Client: How does a binder cover a greasy patch when the rim around it carries both acids and bases? That is the problem at this site on the replication-associated protein ORF2/G2P domain-containing protein from Solimonas fluminis.

The target sequence: MLRAWVDFLVDTDLPIFATLTFRRPVTQRTALRSFREMIDFTNRKLYGTRCWKKPNLLLRWAVVVERGVEGLLHVHALLDAPERDLVLATRHLERVWRKYQGIAQIGPVRSSERCVRYLCKTLPQDGQVELSRNLKKFPK

The starting minibinder, 66 residues long: MSAFPPNSPASRRRRRRELTFFVQWARRNGENDEAIDEVEDYLRKYGPEDPELRRRAEALLERLRR

Backbone model:
């Protein structure tokens, strides 16, 4: 299970890595909602309020929520945008998270395998990586 | 484990994209010296067999050294 997730995500080759924290305790459900709201905001900033009509331009992502330092939840994600939008997408992600949620460490992946293994290091046994709809589902 | 053979067209496209993104992001963060080092390393490693990477890397260096 874990090796298959690692292989899939390395193969997907998402170029942005993010580690996101919260200034306050939140539930896993709230952490995922906050992440998806950040994605929606960024898509709208990049492509307009009707961005859903351009699904091949939307951010692609894989996300894991884990318990971090002091028991607060952390969000780790791998993300992709069209090449010419990578910098601007990363800026919008950084800015919105920092404004509303907490620390955002977001930037280029330097080693896909290391970032993927780090993202996967605390996966629940039932494989709770959440993928954007525009990624192909990982077979179980 | 690797999604692409080292010199496949897909691997070459990926390297070019990654280099450009890294350099643009580093410049935004005021890390031009680090960006120059990375471009020079990519050029040394991959430039001999990838003329498009070489051309892109050289253009990036010109912008970094202005």
């Amino acid at each position: 299970m874990l090796r298959a997730w690692v292989d899939f995500l390395v193969d997907t080759d998402l170029p942005i890595f993010a580690t996101l924290t919260f200034r306050r305790p939140v539930t896993q459900r709230t952490a995922l909602r906050s992440f998806r709201e950040m994605i929606d905001f960024t898509n709208r900033k990049l492509y307009g309020t009707r961005c859903w009509k351009k699904p091949n331009l939307l951010l692609r992502w894989a996300v894991v929520v884990e318990r971090g330092v002091e028991g607060l939840l952390h969000v780790h994600a791998l993300l992709d945008a069209p090449e010419r939008d990578l910098v601007l997408a990363t800026r919008h992600l950084e800015r919105v998270w920092r404004k509303y949620q907490g620390i955002a460490q977001i930037g280029p992946v330097r080693s896909s395998e290391r970032c993927v293994r780090y993202l996967c290091k605390t996966l629940p046994q039932d494989g709770q990586v959440e993928l954007s709809r525009n990624l192909k589902k990982f077979p179980k | 484990m690797s999604a692409f053979p080292p010199n496949s067209p897909a691997s070459r496209r990926r390297r070019r994209r990654e280099l450009t993104f890294f350099v643009q992001w580093a410049r935004r963060n005021g890390e031009n010296d680090e960006a120059i080092d990375e471009v020079e390393d990519y050029l040394r490693k991959y430039g001999p067999e990838d003329p498009e990477l070489r051309r892109r890397a050289e253009a990036l260096l010109e912008r970094l050294r202005r």

Consultant: It has to bury hydrocarbon while accommodating the charges nearby. Every structure and binding effect we discuss is predicted, and none is measured. The binder lays its first helix across the site. Each trial is compared with the reference, meaning the best design so far.

Client: The first trial makes Q24A and E38A. Binder Gln24, in the first helix, rests on target Val87, and Glu38, in the second, forms a salt bridge with target Arg110. Is this predicted to improve on the start?

Consultant: No, a step backward, with no reliable binding position. Losing the salt bridge may matter, but the two mutations can't be separated.

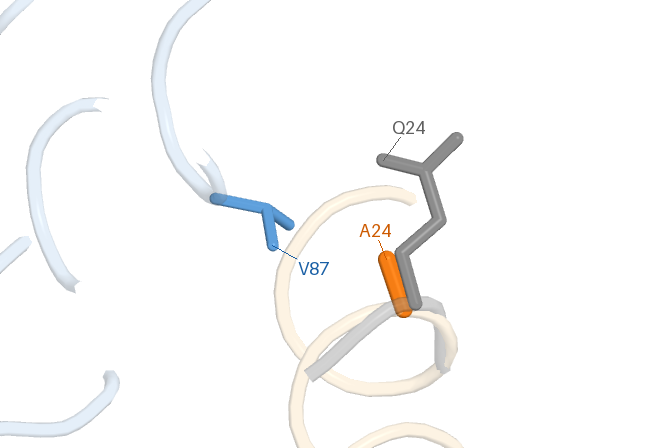
Q24A beside target Val87, with the old side chain gray, the new one orange and target residues blue. Here and below, any dashes link polar atoms that lie close in one sampled model; only those that persist from model to model count as bonds in the text.

Client: Now F22E, Q24N and W25H. Binder Phe22 lies against target Pro108 and Arg110, while Trp25 spans target Val87, Thr90, Arg91, Glu94, Gly107 and Pro108. Briefly, the predicted effect on binding?

Consultant: They impair it, and the binder's placement becomes uncertain. Smaller, more polar side chains probably cover that surface poorly.

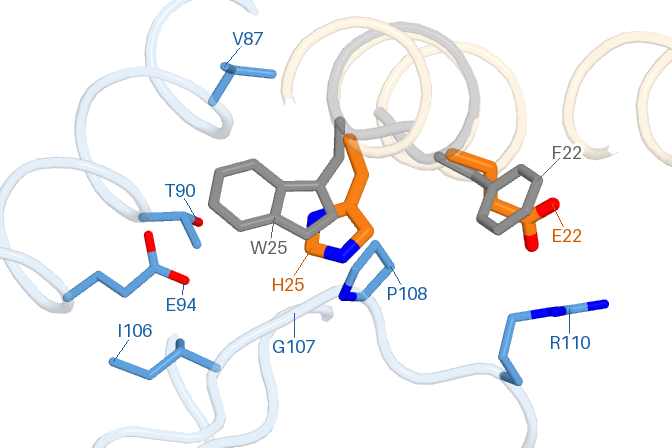
W25H and F22E, overlaid on the earlier pose, near target Val87, Thr90, Pro108 and Arg110.

Client: Take R16Y, F21R and F22W. Binder Arg16 grazes target Glu83, and Phe21 nestles among target Pro15, Ile16, Leu86, Val87 and Pro108. Tag the prediction: better, worse or tie.

Consultant: Worse, without a dependable pose. Putting arginine's charge in that hydrophobic patch is my main suspect.

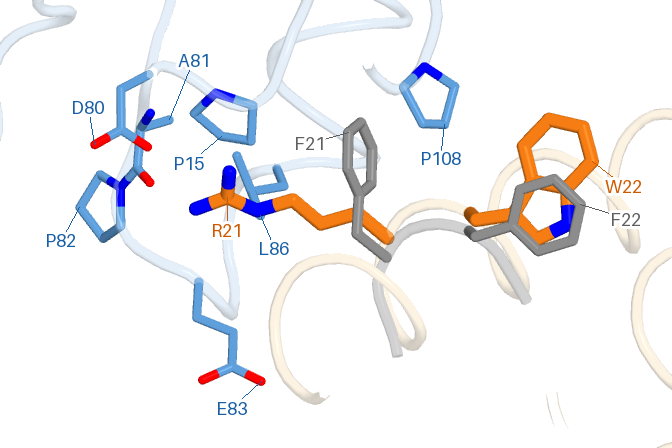
F21R and F22W, overlaid on the earlier pose, near target Pro15, Asp80, Leu86 and Pro108.

Client: A10R and R27L change first-helix residues that have no lasting target contact. Should I expect a boost in binding?

Consultant: Yes, a boost is predicted, and both mutations enter the reference. Binder Arg10 hydrogen-bonds to the backbone of target Asp11, while Leu27 finds no steady partner. Arginine's long reach plausibly supplies the gain.

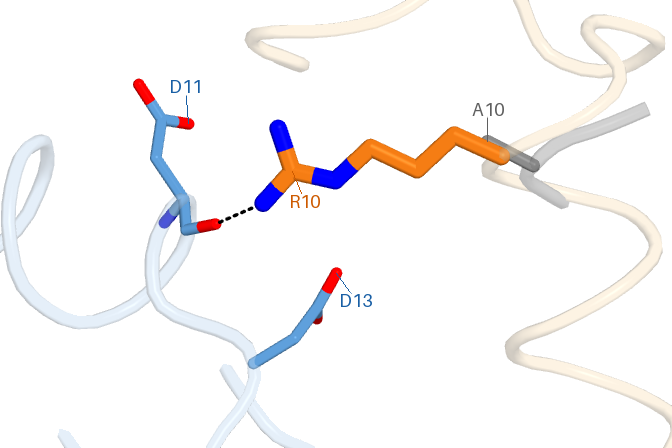
A10R near target Asp11 and Asp13.

Client: Consider M1W, F21N and R56Y. Binder Met1 sits in a loop without a regular partner, and Arg56, in the third helix, pairs with target Glu83. Is an improvement predicted?

Consultant: No, a large step backward, and no clear pose emerges. Asparagine seems too small and polar to replace the Phe21 ring, though removing the salt bridge could also hurt.

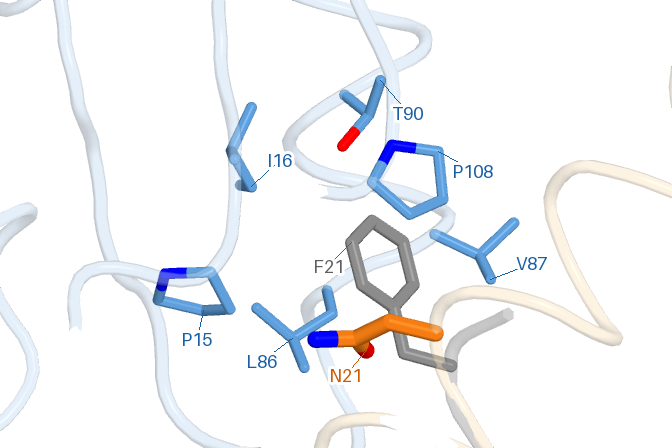
F21N, overlaid on the earlier pose, among target Pro15, Ile16, Leu86 and Val87.

Client: Next, P6S, E18N and N29K. Binder Glu18 sits near another acid, target Asp13. Loop residue Pro6 and first-helix Asn29 make no consistent contact. In brief, what happens to modelled binding?

Consultant: It improves greatly, and all three join the reference. Binder Asn18 hydrogen-bonds to target Asp13, and binder Arg14 gains a bond to the target's Asp11 backbone, though it nears the binder's own Arg60. Ser6 and Lys29 remain unengaged, so turning repulsion into a hydrogen bond is the likeliest explanation.

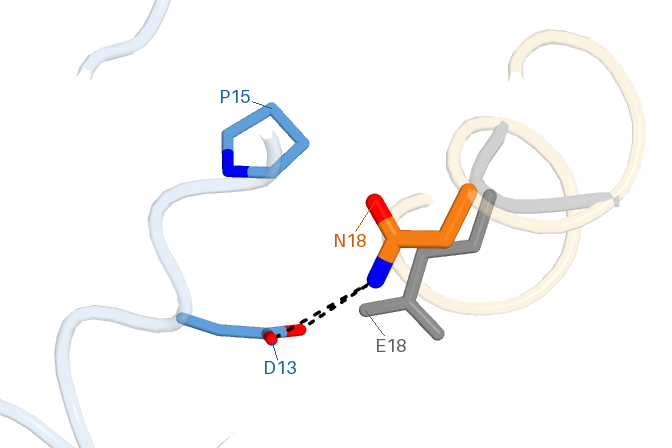
E18N near target Asp13 and Pro15.

Client: F21I, F22V and W25M replace the binder's rings around target Pro108. Is the prediction better, worse or a tie?

Consultant: Far worse, with no trustworthy placement. The replacements are still hydrophobic, which suggests that the rings' size and flat shape matter.

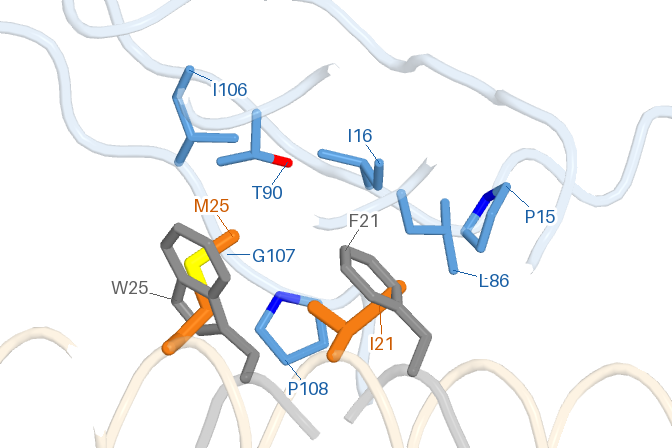
W25M and F21I near target Pro15, Leu86, Thr90 and Pro108.

Client: What about R17E, F22I and E38Y? Binder Arg17 pairs with target Asp80, bonds to the Asp13 backbone and leans on Pro15, Glu83 and Leu86. Should I expect a boost?

Consultant: No, expect a steep decline. Binder Glu17 faces target Glu83, probably repelling it. Ile22 keeps target Pro108 but loses Arg110, and Tyr38 trades the salt bridge for packing and a hydrogen bond to that arginine's backbone.

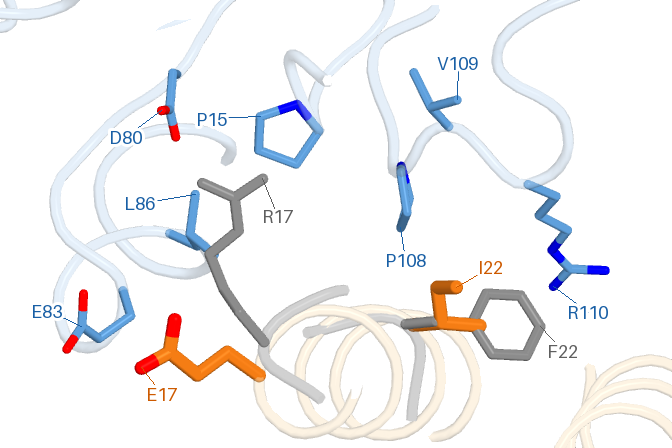
R17E and F22I near target Asp80, Glu83, Pro108 and Arg110.

Client: Q24N and E38I alter the binder's now faint touch on target Val87 and its bridge to target Arg110. Are they predicted to improve on the reference?

Consultant: No, a step backward. Binder Asn24 still brushes Val87, and Ile38 lies against Arg110 without answering its charge, a likely cost. Binder Arg17 also loses contact with target Pro15 and the Asp13 backbone.

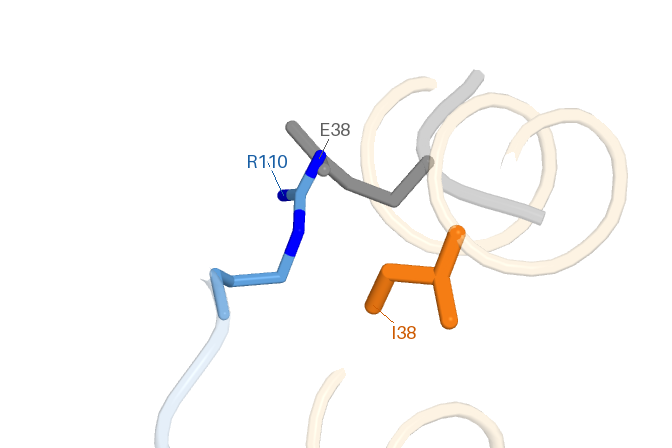
E38I beside target Arg110.

Client: N18Q lengthens the binder's partner for target Asp13, and F21L swaps the ring in the hydrophobic patch. Briefly, the computed effect on binding?

Consultant: They impair it severely, leaving the pose unresolved. Leucine may underfill the patch, or glutamine may misplace the hydrogen bond.

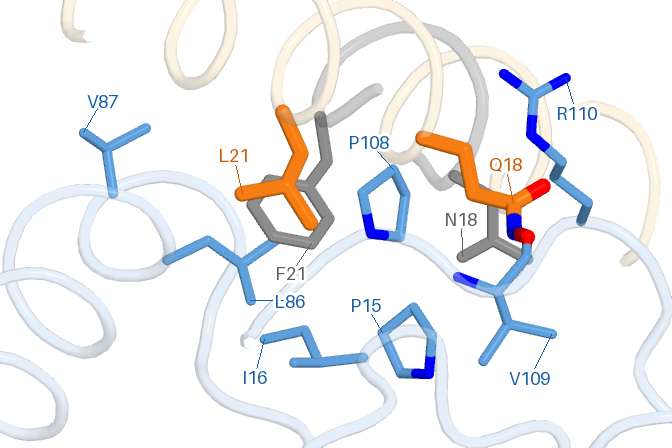
F21L and N18Q near target Pro15, Ile16, Leu86 and Pro108.

Client: Then R14Y, R28M and E38L. Binder Arg14 touches target Asp13 as well as the Asp11 backbone, and Arg28 presses against the like-charged target Arg91. Your tag for the prediction?

Consultant: Far worse. Binder Tyr14 keeps only Asp13, Met28 touches target Val87 and Arg91, and Leu38 rests on target Arg110. Losing the hydrogen bond and salt bridge apparently outweighs any relief from repulsion.

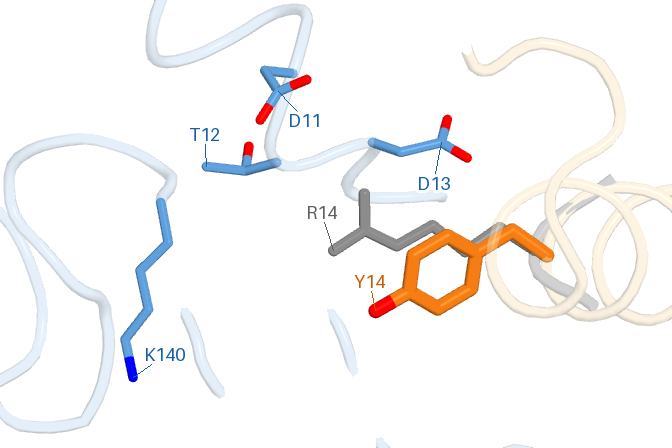
R14Y near target Asp11, Thr12 and Asp13.

Client: R17A trims the binder's partner for target Asp80, and R28K changes the base beside target Arg91. Should I expect stronger binding?

Consultant: No, expect a decline. Binder Ala17 touches only target Glu83, and Lys28 preserves the charge conflict. Binder Arg14 takes over the Asp80 bridge, but seemingly can't replace everything Arg17 provides.

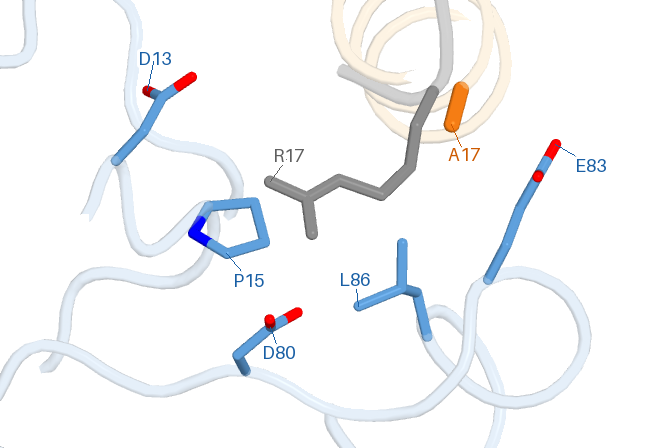
R17A near target Asp13, Pro15, Asp80 and Glu83.

Client: Here are R14L, F22E and V39T. Binder Arg14 holds the target's Asp11 backbone, Phe22 covers target Pro108 and Arg110, and second-helix Val39 has no steady contact. Is this a predicted improvement?

Consultant: No, a step backward. Binder Leu14 rests on target Asp13 without the backbone bond, and Glu22 retains Pro108 but forms no bridge to Arg110. The missing ring may be responsible, though this trial doesn't isolate it.

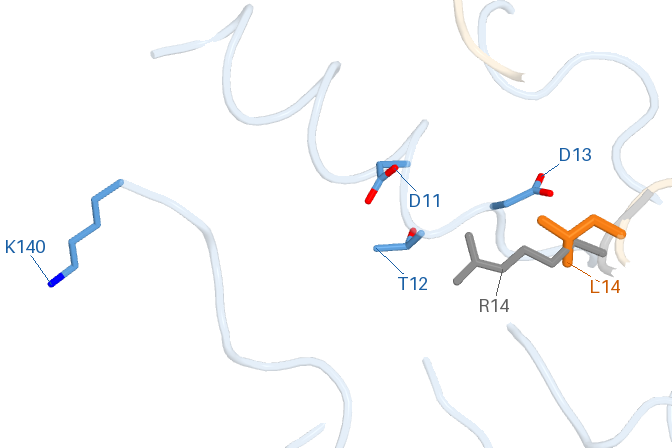
R14L near target Asp11, Thr12 and Asp13.

Client: R14L also comes with V23A and R28E. Binder Val23, in the first helix, has no regular target partner, and Arg28 still faces target Arg91. Predicted better, worse or tie?

Consultant: Better, and this becomes the reference. Binder Glu28 forms a salt bridge with Arg91. Binder Lys29 pairs with target Glu94, albeit near target Arg98, and Phe21 reaches target Thr90. Leu14 again touches target Asp13. Since R14L appears in both a loss and a gain, the charge reversal is the more convincing cause.

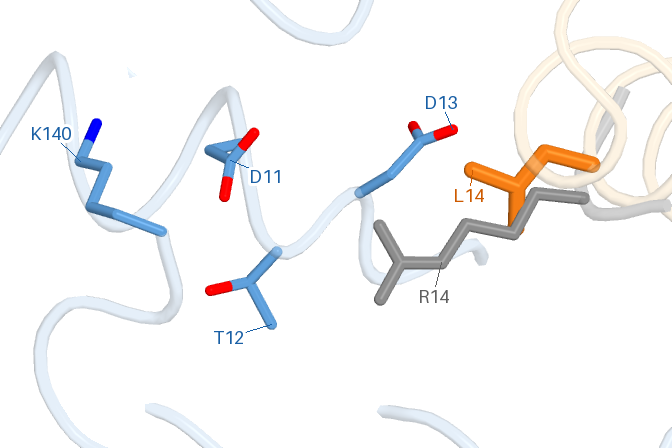
R14L with target Asp11, Asp13 and Lys140.

Client: F21L, Q24Y and K29Q change the binder's central ring, its light touch on target Val87 and its bridge to target Glu94. Briefly, the predicted effect on binding?

Consultant: They impair it badly, with no credible pose. Both variants containing F21L fare very poorly, pointing toward the ring, although neither changes it alone.

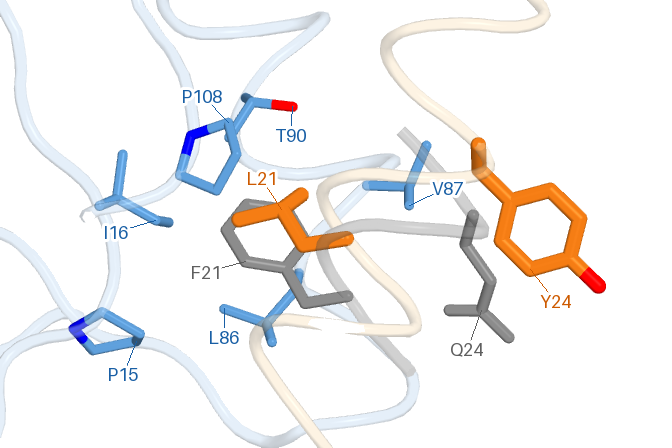
F21L and Q24Y near target Pro15, Leu86, Val87 and Thr90.

Client: R12K changes a first-helix residue with no stable target contact, and Q24N shortens the side chain skimming target Val87. Should I expect a boost?

Consultant: No, expect essentially no change, so the reference stays. Binder Lys12 remains unengaged, and Asn24 still skims Val87. That suggests E38I explains the decline in its earlier pairing with Q24N.

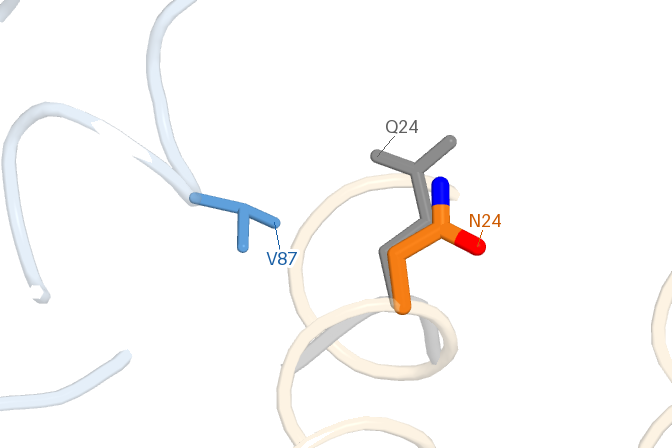
Q24N beside target Val87.

Client: R17S, E38D and R56F alter binder salt bridges: Arg17 to target Asp13 and Asp80, Glu38 to target Arg110, and Arg56 to target Glu83. Is an improvement predicted?

Consultant: No, a large step backward. Binder Asp38 keeps its bridge, but Ser17 reaches only Glu83, with a hydrogen bond, and Phe56 has no steady partner. Removing both arginines from this acidic region probably does the damage.

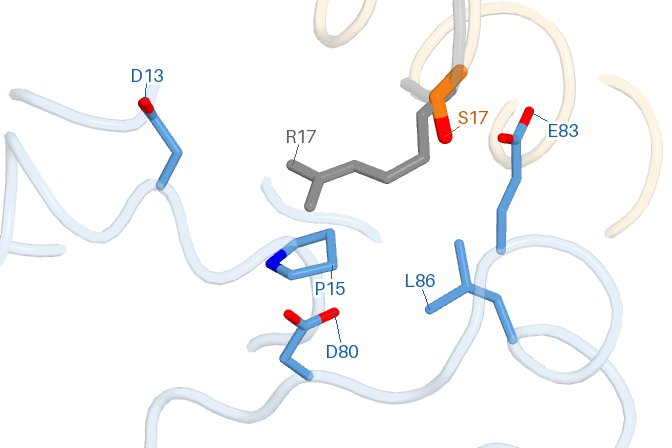
R17S near target Asp13, Asp80 and Glu83.

Client: R10H, R16K and F22Y change binder residues that respectively bond to the target's Asp11 backbone, graze its Glu83, and cover its Pro108 and Arg110. In short, what happens to modelled binding?

Consultant: It weakens. Binder His10 and Lys16 lose their contacts, while Tyr22 keeps both partners. The lost backbone bond is a plausible cause, though tyrosine's hydroxyl could carry a cost too.

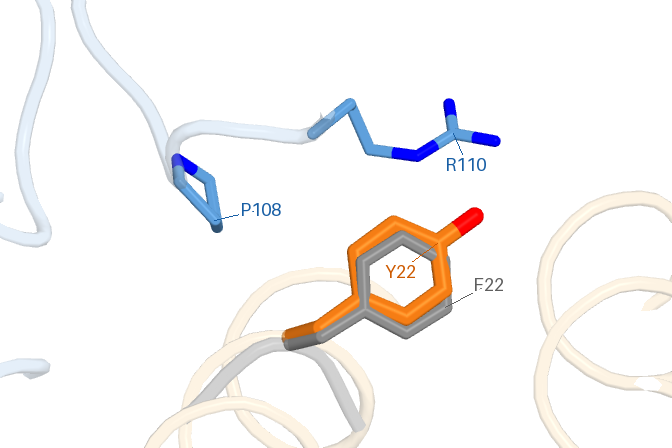
F22Y beside target Pro108 and Arg110.

Client: Which design comes out best overall?

Consultant: The one carrying P6S, A10R, R14L, E18N, V23A, R27L, R28E and N29K. It is predicted to bind far better than the start, with a confidently modelled interface.

Its sequence: MSAFPSNSPRSRRLRRRNLTFFAQWALEKGENDEAIDEVEDYLRKYGPEDPELRRRAEALLERLRR

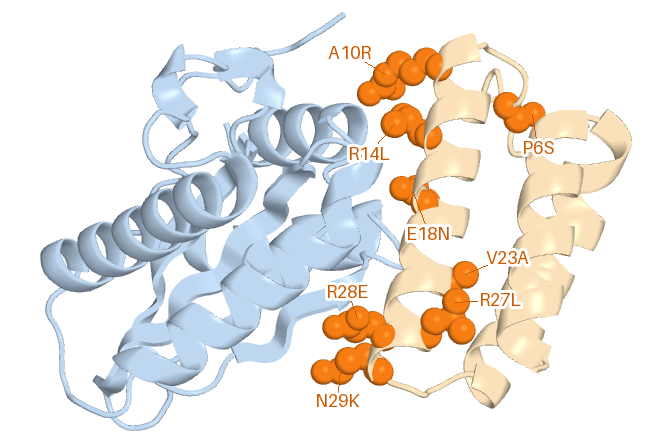
The final complex, with the target pale blue, the binder pale orange and side chains that differ from the start as orange spheres.

Client: So what does this target want from a binder?

Consultant: The predictions favor an aromatic center, with binder Phe21, Phe22 and Trp25 covering the surface around target Pro15, Leu86, Val87 and Pro108. On the acidic rim, they favor hydrogen-bond donors and positive charge: binder Arg17 for target Asp13 and Asp80, Arg56 for target Glu83, Arg10 for the target's Asp11 backbone, and a neutral Asn18 in place of an acid. Elsewhere, binder Glu28 and Glu38 answer target Arg91 and Arg110, while Lys29 meets target Glu94.

Binder positions 12 and 24 appear to tolerate conservative swaps. Because the mutations come in groups, individual roles remain inferences, but the predictions argue against shrinking the rings or making them polar, trading salt bridges for hydrophobic contact, and setting like charges face to face.